How can a small helical protein grip a surface where greasy side chains lie interspersed with charged ones? It must cover the leucines, isoleucines and valines while finding agreeable neighbors for the glutamates and lysines. This is the problem posed by a largely helical site on fungal prefoldin subunit 2.

Target sequence: MSQNDIVKEFNAYKQELQGLASKAGELEMEIEEHKLVIDTIKPMEPERTCFRLINGVLVERTVKEVLPALEANLEGISKIISVIMEQYKKKETEFIEFQKKNKIRDGQINQS

The starting binder, a 74-residue minibinder with two helices: SEALERLERLLDRFEEFLGRLSEFFEEQLRRSEEGGSSDRRELAREAIDLIEEQQRAAETIEEVIEELEEEERR

Here is the predicted structure of the unmutated complex.
Amino acid sequence: MSQNDIVKEFNAYKQELQGLASKAGELEMEIEEHKLVIDTIKPMEPERTCFRLINGVLVERTVKEVLPALEANLEGISKIISVIMEQYKKKETEFIEFQKKNKIRDGQINQS
Amino acid sequence: SEALERLERLLDRFEEFLGRLSEFFEEQLRRSEEGGSSDRRELAREAIDLIEEQQRAAETIEEVIEELEEEERR
Repeated sequence: MSQNDIVKEFNAYKQELQGLASKAGELEMEIEEHKLVIDTIKPMEPERTCFRLINGVLVERTVKEVLPALEANLEGISKIISVIMEQYKKKETEFIEFQKKNKIRDGQINQS
Repeated sequence: SEALERLERLLDRFEEFLGRLSEFFEEQLRRSEEGGSSDRRELAREAIDLIEEQQRAAETIEEVIEELEEEERR
């Protein structure tokens, strides 16, 4: 493997790891956004302290029909995060082995 | 109903995000077919399946929201 090929592959590993980390962060932001919406919809159920005329009926239907689906979305996002983190660990292991195979230490390949 | 508007915006953004995420894992599949490990292919395929499930769930939620908004206008 030529030196130029080694540098290209090193940078490809770094780019993929950075991409996986970025996607995990985006998914964590989606989790937080789902939680905010769930928190907004959940208290729209009838509370004992307030009457809501027509909106009270609409709120109950929304919570019964949409809230479980939003919580399932949250679970699905969490599963996808787990897959991304496993991909990250496997790719990171491959990166470490690539560096050992080519006798590379962090900082020996200068990147721009 | 501001809560329903926030829910609609969330679902629209989420569906767009799922599309980008699917493309990300499809690219991983293409690269792993060129010499990647079978474990990485399995993980990418699993992620794509999960994303497709979320896309169908999001469509169902949008249909419910549209029905609820229609009733609110009455």

Every structure and outcome described here is computed, not measured. Changes are always made in the binder, and each mutant is compared with the reference, the best design up to that point.

What does p.Phe25Tyr + p.Ala57Gln do? Phe25 rests on the target's Ile84, and Ala57 just grazes its Asn73.

Result: The pair is predicted to be tolerated, with no clear gain, so the reference stands. Tyr25 trades Ile84 for a hydrogen bond to the target's Gln87, while Gln57 reaches its Ala72 and the Asn73 backbone. Gains and losses may cancel.

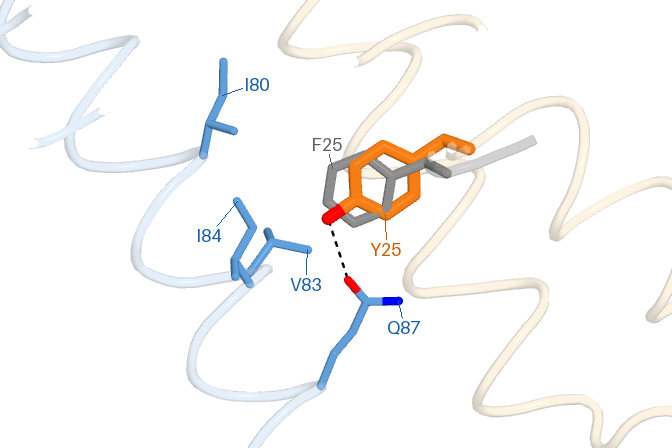
The change p.Phe25Tyr near the target's Ile84 and Gln87, with the old side chain gray, the new one orange and target residues blue. Here and below, any dashes link polar atoms that lie close in one sampled model; the text follows the consensus of the predictions, so the two can differ.

How does p.Leu4Arg + p.Gln28Glu fare? Leu4 brushes the target's Leu58 and Thr62, and Gln28 hydrogen-bonds to its Gln87.

Result: This mutant is predicted to weaken binding. Arg4 finds no lasting partner, and Glu28 loses the hydrogen bond and lies near the target's Glu16, where like charges probably repel.

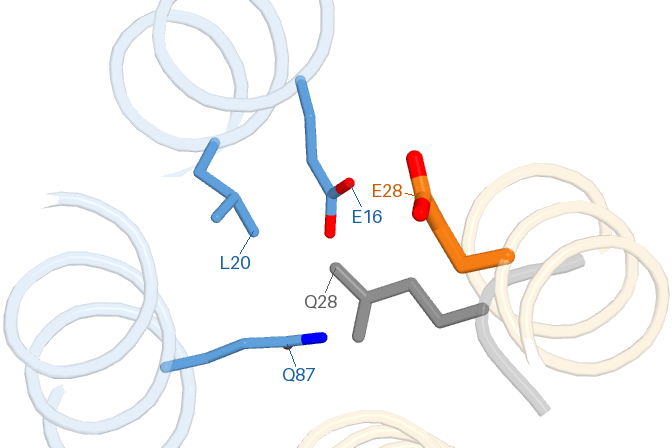
The change p.Gln28Glu with the target's Glu16, Leu20 and Gln87.

What follows from p.Gln54Asn + p.Ala57Trp? Gln54 lies against the target's Gly76, and Ala57 hardly reaches its Asn73.

Result: The mutant ranks higher and becomes the reference. Asn54 stays on Gly76, while Trp57 covers the target's Ala69 and Ala72. Such small residues plausibly leave room for a broad ring, though either change could contribute.

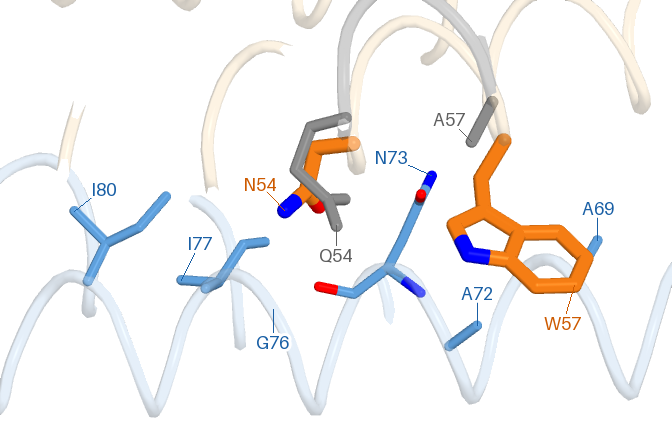
The changes p.Gln54Asn + p.Ala57Trp beside the target's Ala69, Ala72, Asn73 and Gly76.

What about p.Phe14Leu + p.Phe24Tyr? Phe14 sits among the target's Glu30, His34, Asn73 and Ile77, and Phe24 against its Gly19, Leu20 and Lys23.

Result: The pair is predicted to impair binding. Leu14 lets go of His34 and Asn73, and Tyr24 of Gly19. Leucine may be too small to span the space that the ring at 14 filled.

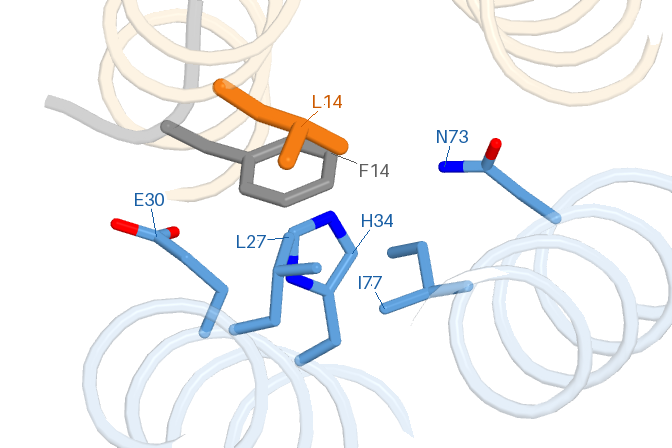
The change p.Phe14Leu among the target's Glu30, His34, Asn73 and Ile77.

How does the interface respond to p.Leu7Met + p.Ala58Glu? Leu7 nestles against the target's Val37, Ile41 and Leu70, while Ala58 skims its Asn73.

Result: Predicted binding is about the same, and neither change is kept. Met7 preserves the hydrophobic contacts and adds the target's Cys50 and Val66, while Glu58 stays peripheral. The patch seems to accept either greasy side chain.

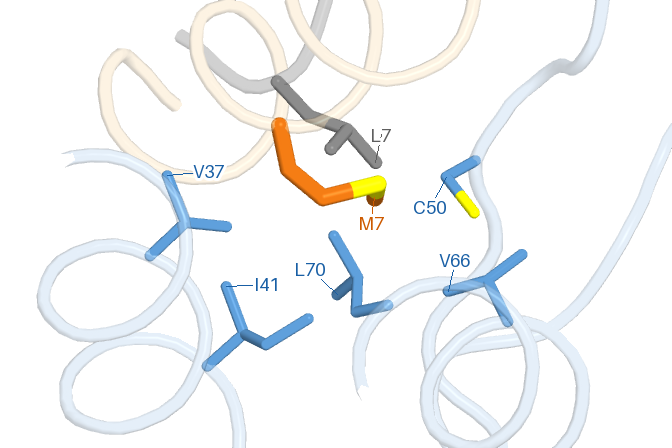
The change p.Leu7Met with the target's Val37, Ile41, Cys50, Val66 and Leu70.

What happens with p.Arg13Gln + p.Leu43Val? Arg13 forms a salt bridge with the target's Glu30, and Leu43 leans on its Val83, Glu86, Gln87 and Lys90.

Result: This is predicted to be severely damaging, and the binder cannot be placed reliably. Losing a charge pair and shortening a packing side chain could each be responsible.

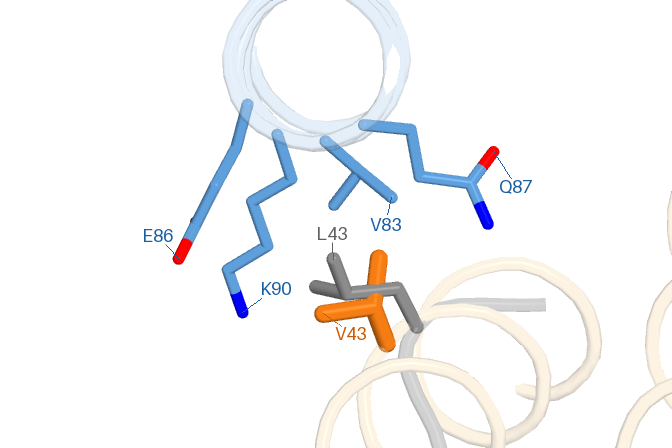
The change p.Leu43Val with the target's Val83, Glu86, Gln87 and Lys90.

And p.Leu43Met + p.Glu46Ala? Both original residues touch the target's Val83, with Leu43 also reaching its Glu86, Gln87 and Lys90.

Result: The mutant ranks lower. Met43 gains the target's Leu20 but leaves Glu86 and Lys90, and Ala46 still meets Val83. A flexible methionine may fit less snugly here, although the smaller alanine could also matter.

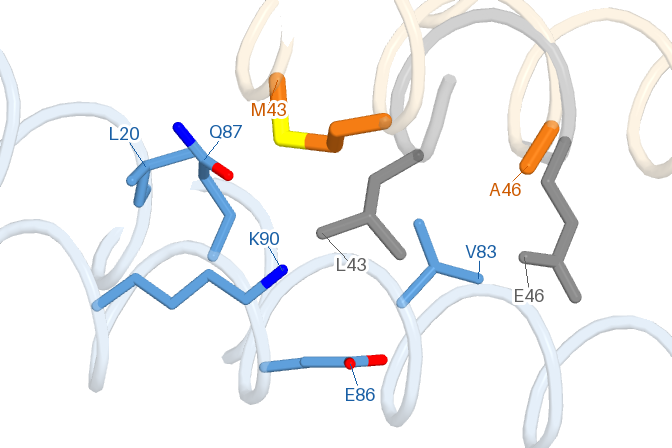
The changes p.Leu43Met + p.Glu46Ala near the target's Leu20, Val83 and Gln87.

Where does p.Glu46Met + p.Asn54Glu lead? Glu46 contacts the target's Val83, and Asn54 its Gly76.

Result: Binding is predicted to weaken. Met46 only brushes Val83, whereas Glu54 adds contact with the target's Asn73 and a hydrogen bond to the Gly76 backbone. These contacts do not clearly explain the decline.

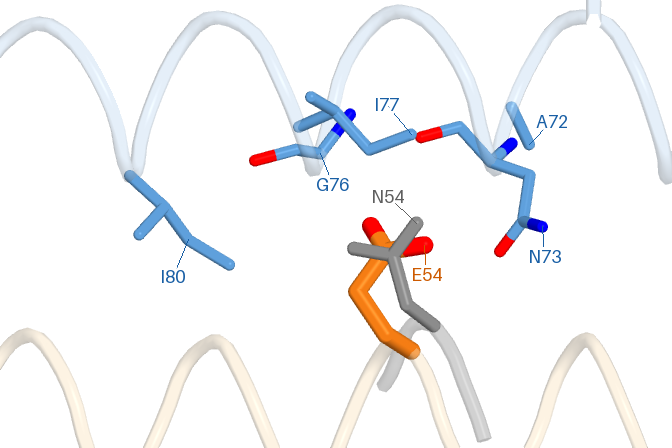
The change p.Asn54Glu beside the target's Asn73 and Gly76.

What is the effect of p.Leu21Gly + p.Trp57Ile? Leu21 fits against the target's Lys23, Leu27 and Ile80, and Trp57 covers its Ala69 and Ala72.

Result: The pair is predicted to be damaging. Ile57 retains both alanines and adds the target's Asn73, but Gly21 makes no stable contact. Glycine removes a hydrophobic side chain and tends to loosen helices, making it the likelier cause.

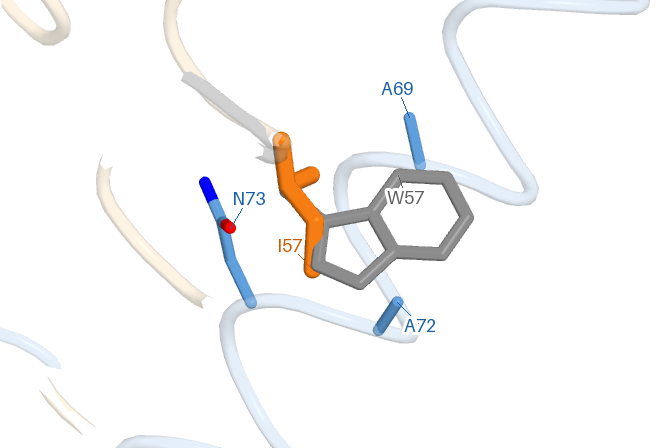
The change p.Trp57Ile over the target's Ala69, Ala72 and Asn73.

How does p.Gln28Met + p.Val64Ile compare? Gln28 hydrogen-bonds to the target's Gln87, and Val64 touches its Val66.

Result: This mutant is predicted to improve binding and takes over as the reference. Met28 lies against Gln87 and the target's Leu20, Ile64 stays on Val66, and the binder's Asn54 gains a hydrogen bond to the target's Asn73. Extra nonpolar surface may help at either changed position.

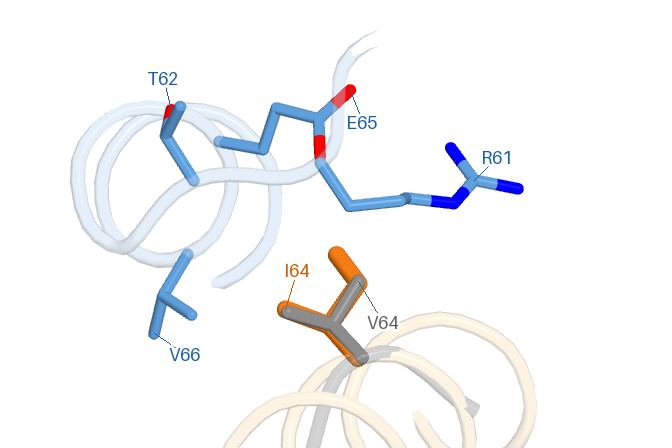
The change p.Val64Ile near the target's Arg61, Glu65 and Val66.

What comes of p.Leu11Val + p.Phe25Val? Leu11 is only lightly in contact with the target's Asn73, while Phe25 rests on its Ile84.

Result: The mutant ranks far lower, with no dependable model of the complex. Valine is short and a relatively poor helix former, so both the cover over Ile84 and the binder's own fold may suffer.

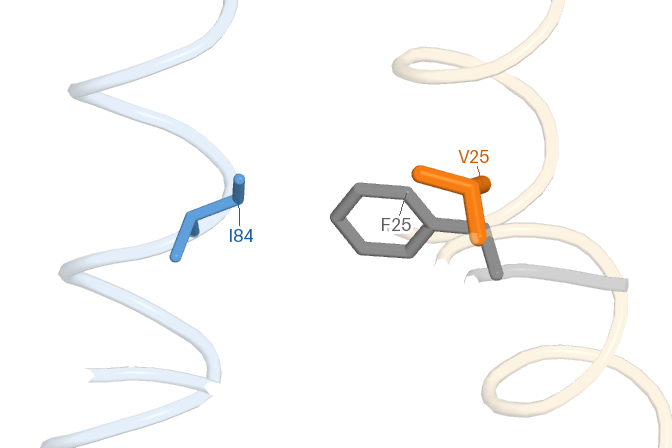
The change p.Phe25Val opposite the target's Ile84.

What does p.Phe24Leu + p.Ala58Pro bring? Phe24 lies over the target's Gly19, Leu20 and Lys23, and Ala58 grazes its Asn73.

Result: The pair is predicted to impair binding greatly, leaving the binder's position uncertain. Proline probably disrupts the second helix by breaking its backbone hydrogen bonding, so little can be concluded about Leu24.

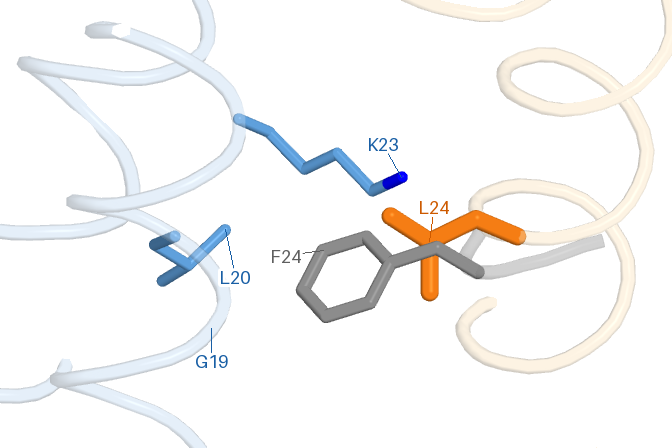
The change p.Phe24Leu with the target's Gly19, Leu20 and Lys23.

How is p.Leu11Arg + p.Ala44Arg received? Leu11 and Ala44 make only glancing contact with the target's Asn73 and Gln87, respectively.

Result: Predicted binding weakens sharply, and no trustworthy arrangement emerges. The old contacts are too slight to explain this. Long, charged side chains might crowd the interface or disturb packing between the binder's helices.

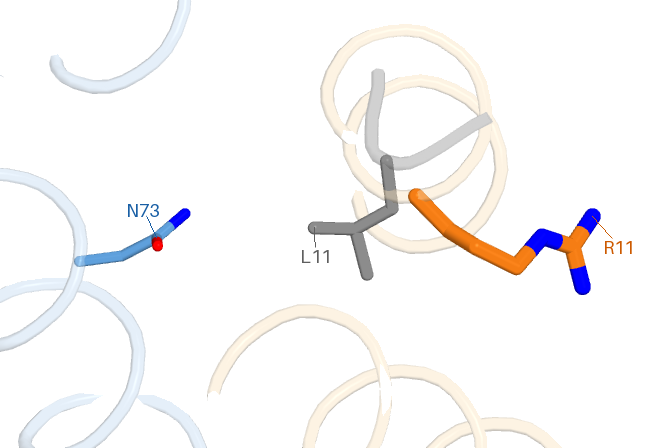
The change p.Leu11Arg near the target's Asn73, with the mutant laid onto the earlier design's pose.

What about p.Phe17Asp + p.Glu72Gln? Phe17 lies across the target's Glu26, Leu27 and Glu30, and Glu72 forms a salt bridge with its Arg48.

Result: This mutant ranks much lower. Asp17 gives up the ring's packing and brings a negative charge near Glu26 and Glu30, while Gln72 loses the salt bridge. Repulsion and lost attraction probably add together.

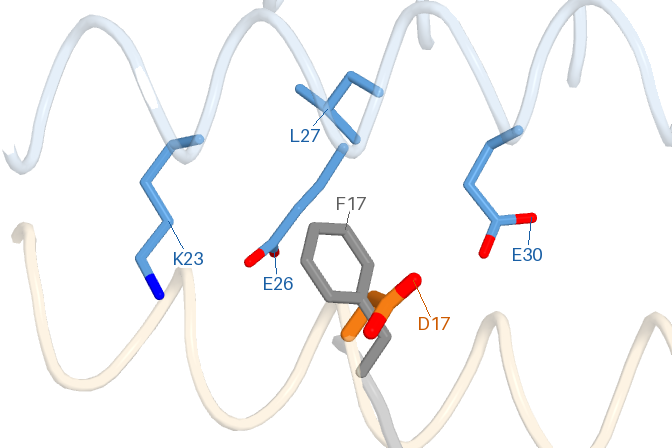
The change p.Phe17Asp facing the target's Glu26, Leu27 and Glu30.

What happens with p.Asp39Glu + p.Leu43Met? Asp39 pairs with the target's Lys90, and Leu43 contacts its Val83, Glu86, Gln87 and Lys90.

Result: The pair is predicted to weaken binding. Glu39 keeps the salt bridge, but Met43 again withdraws from Glu86 and Lys90. Its presence in both this and an earlier lower-ranking mutant suggests, without proving, that methionine suits this position poorly.

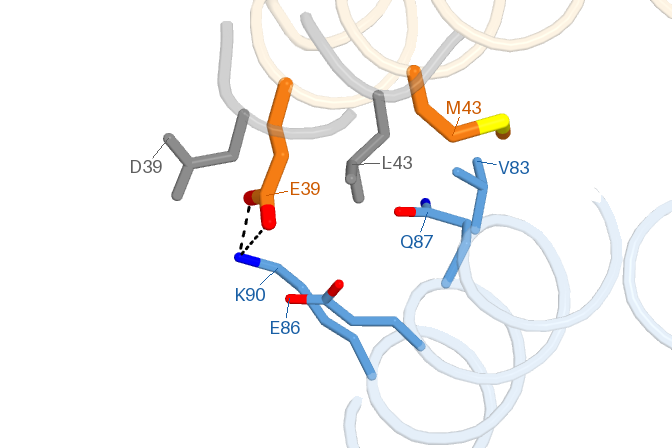
The changes p.Asp39Glu + p.Leu43Met with the target's Val83, Glu86, Gln87 and Lys90.

How does p.Phe24Tyr + p.Leu43Phe fare? Phe24 meets the target's Gly19, Leu20 and Lys23, and Leu43 its stretch from Val83 to Lys90.

Result: The pair is predicted to be advantageous and becomes the reference. Tyr24 keeps Gly19 and Lys23, while Phe43 packs against the target's Leu20, Val83, Ile84 and Gln87. Phe43 also leaves Glu86 and Lys90, so those contacts seem dispensable when a rigid ring fills the hydrophobic patch, which methionine may do less well. Tyr24 earlier appeared in a lower-ranking mutant, and its own contribution remains unresolved.

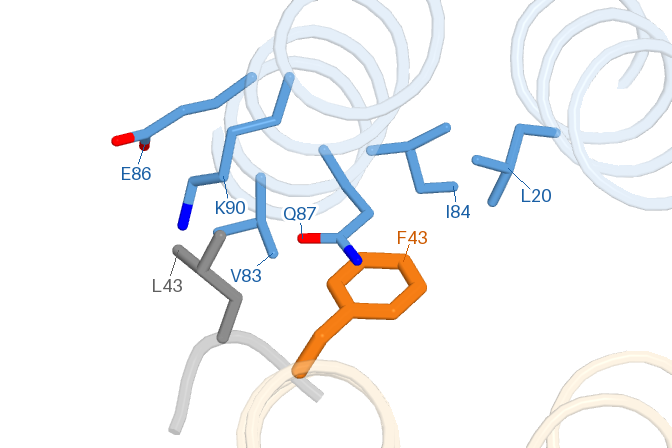
The change p.Leu43Phe among the target's Leu20, Val83, Ile84 and Gln87.

This reference is the best design overall, ranking far higher than the start, with a confidently predicted interface. It carries p.Phe24Tyr + p.Gln28Met + p.Leu43Phe + p.Gln54Asn + p.Ala57Trp + p.Val64Ile.

Final sequence: SEALERLERLLDRFEEFLGRLSEYFEEMLRRSEEGGSSDRREFAREAIDLIEENQRWAETIEEIIEELEEEERR

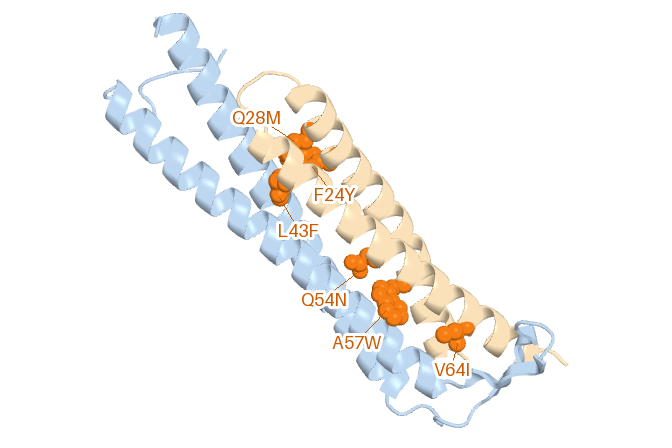
The whole final complex, with the target pale blue, the binder pale orange and side chains that differ from the start as orange spheres.

What, then, does this target want? With the caution that all changes came in pairs, the predictions favor a long nonpolar face rich in aromatic rings. On the binder's first helix, that means leucine or methionine at 7 against the target's Val37, Ile41 and Leu70, leucine at 21, and rings at 14, 17, 24 and 25. On the second, it means Phe43 against the target's Leu20, Val83 and Ile84, Trp57 over its Ala69 and Ala72, and an aliphatic residue at 64 on its Val66.

The favored design also matches polar groups: the binder's Arg13, Asp39 and Arg40 pair with the target's Glu33, Lys90 and Glu16, and the binder's Asn54 hydrogen-bonds to the target's Asn73. The predictions argue against acidic residues at binder positions 17 and 28, which face target glutamates, against valine or methionine at 43, and against glycine or proline within the helices. They also favor leaving Leu11 and Ala44 alone, however little these seem to touch the target.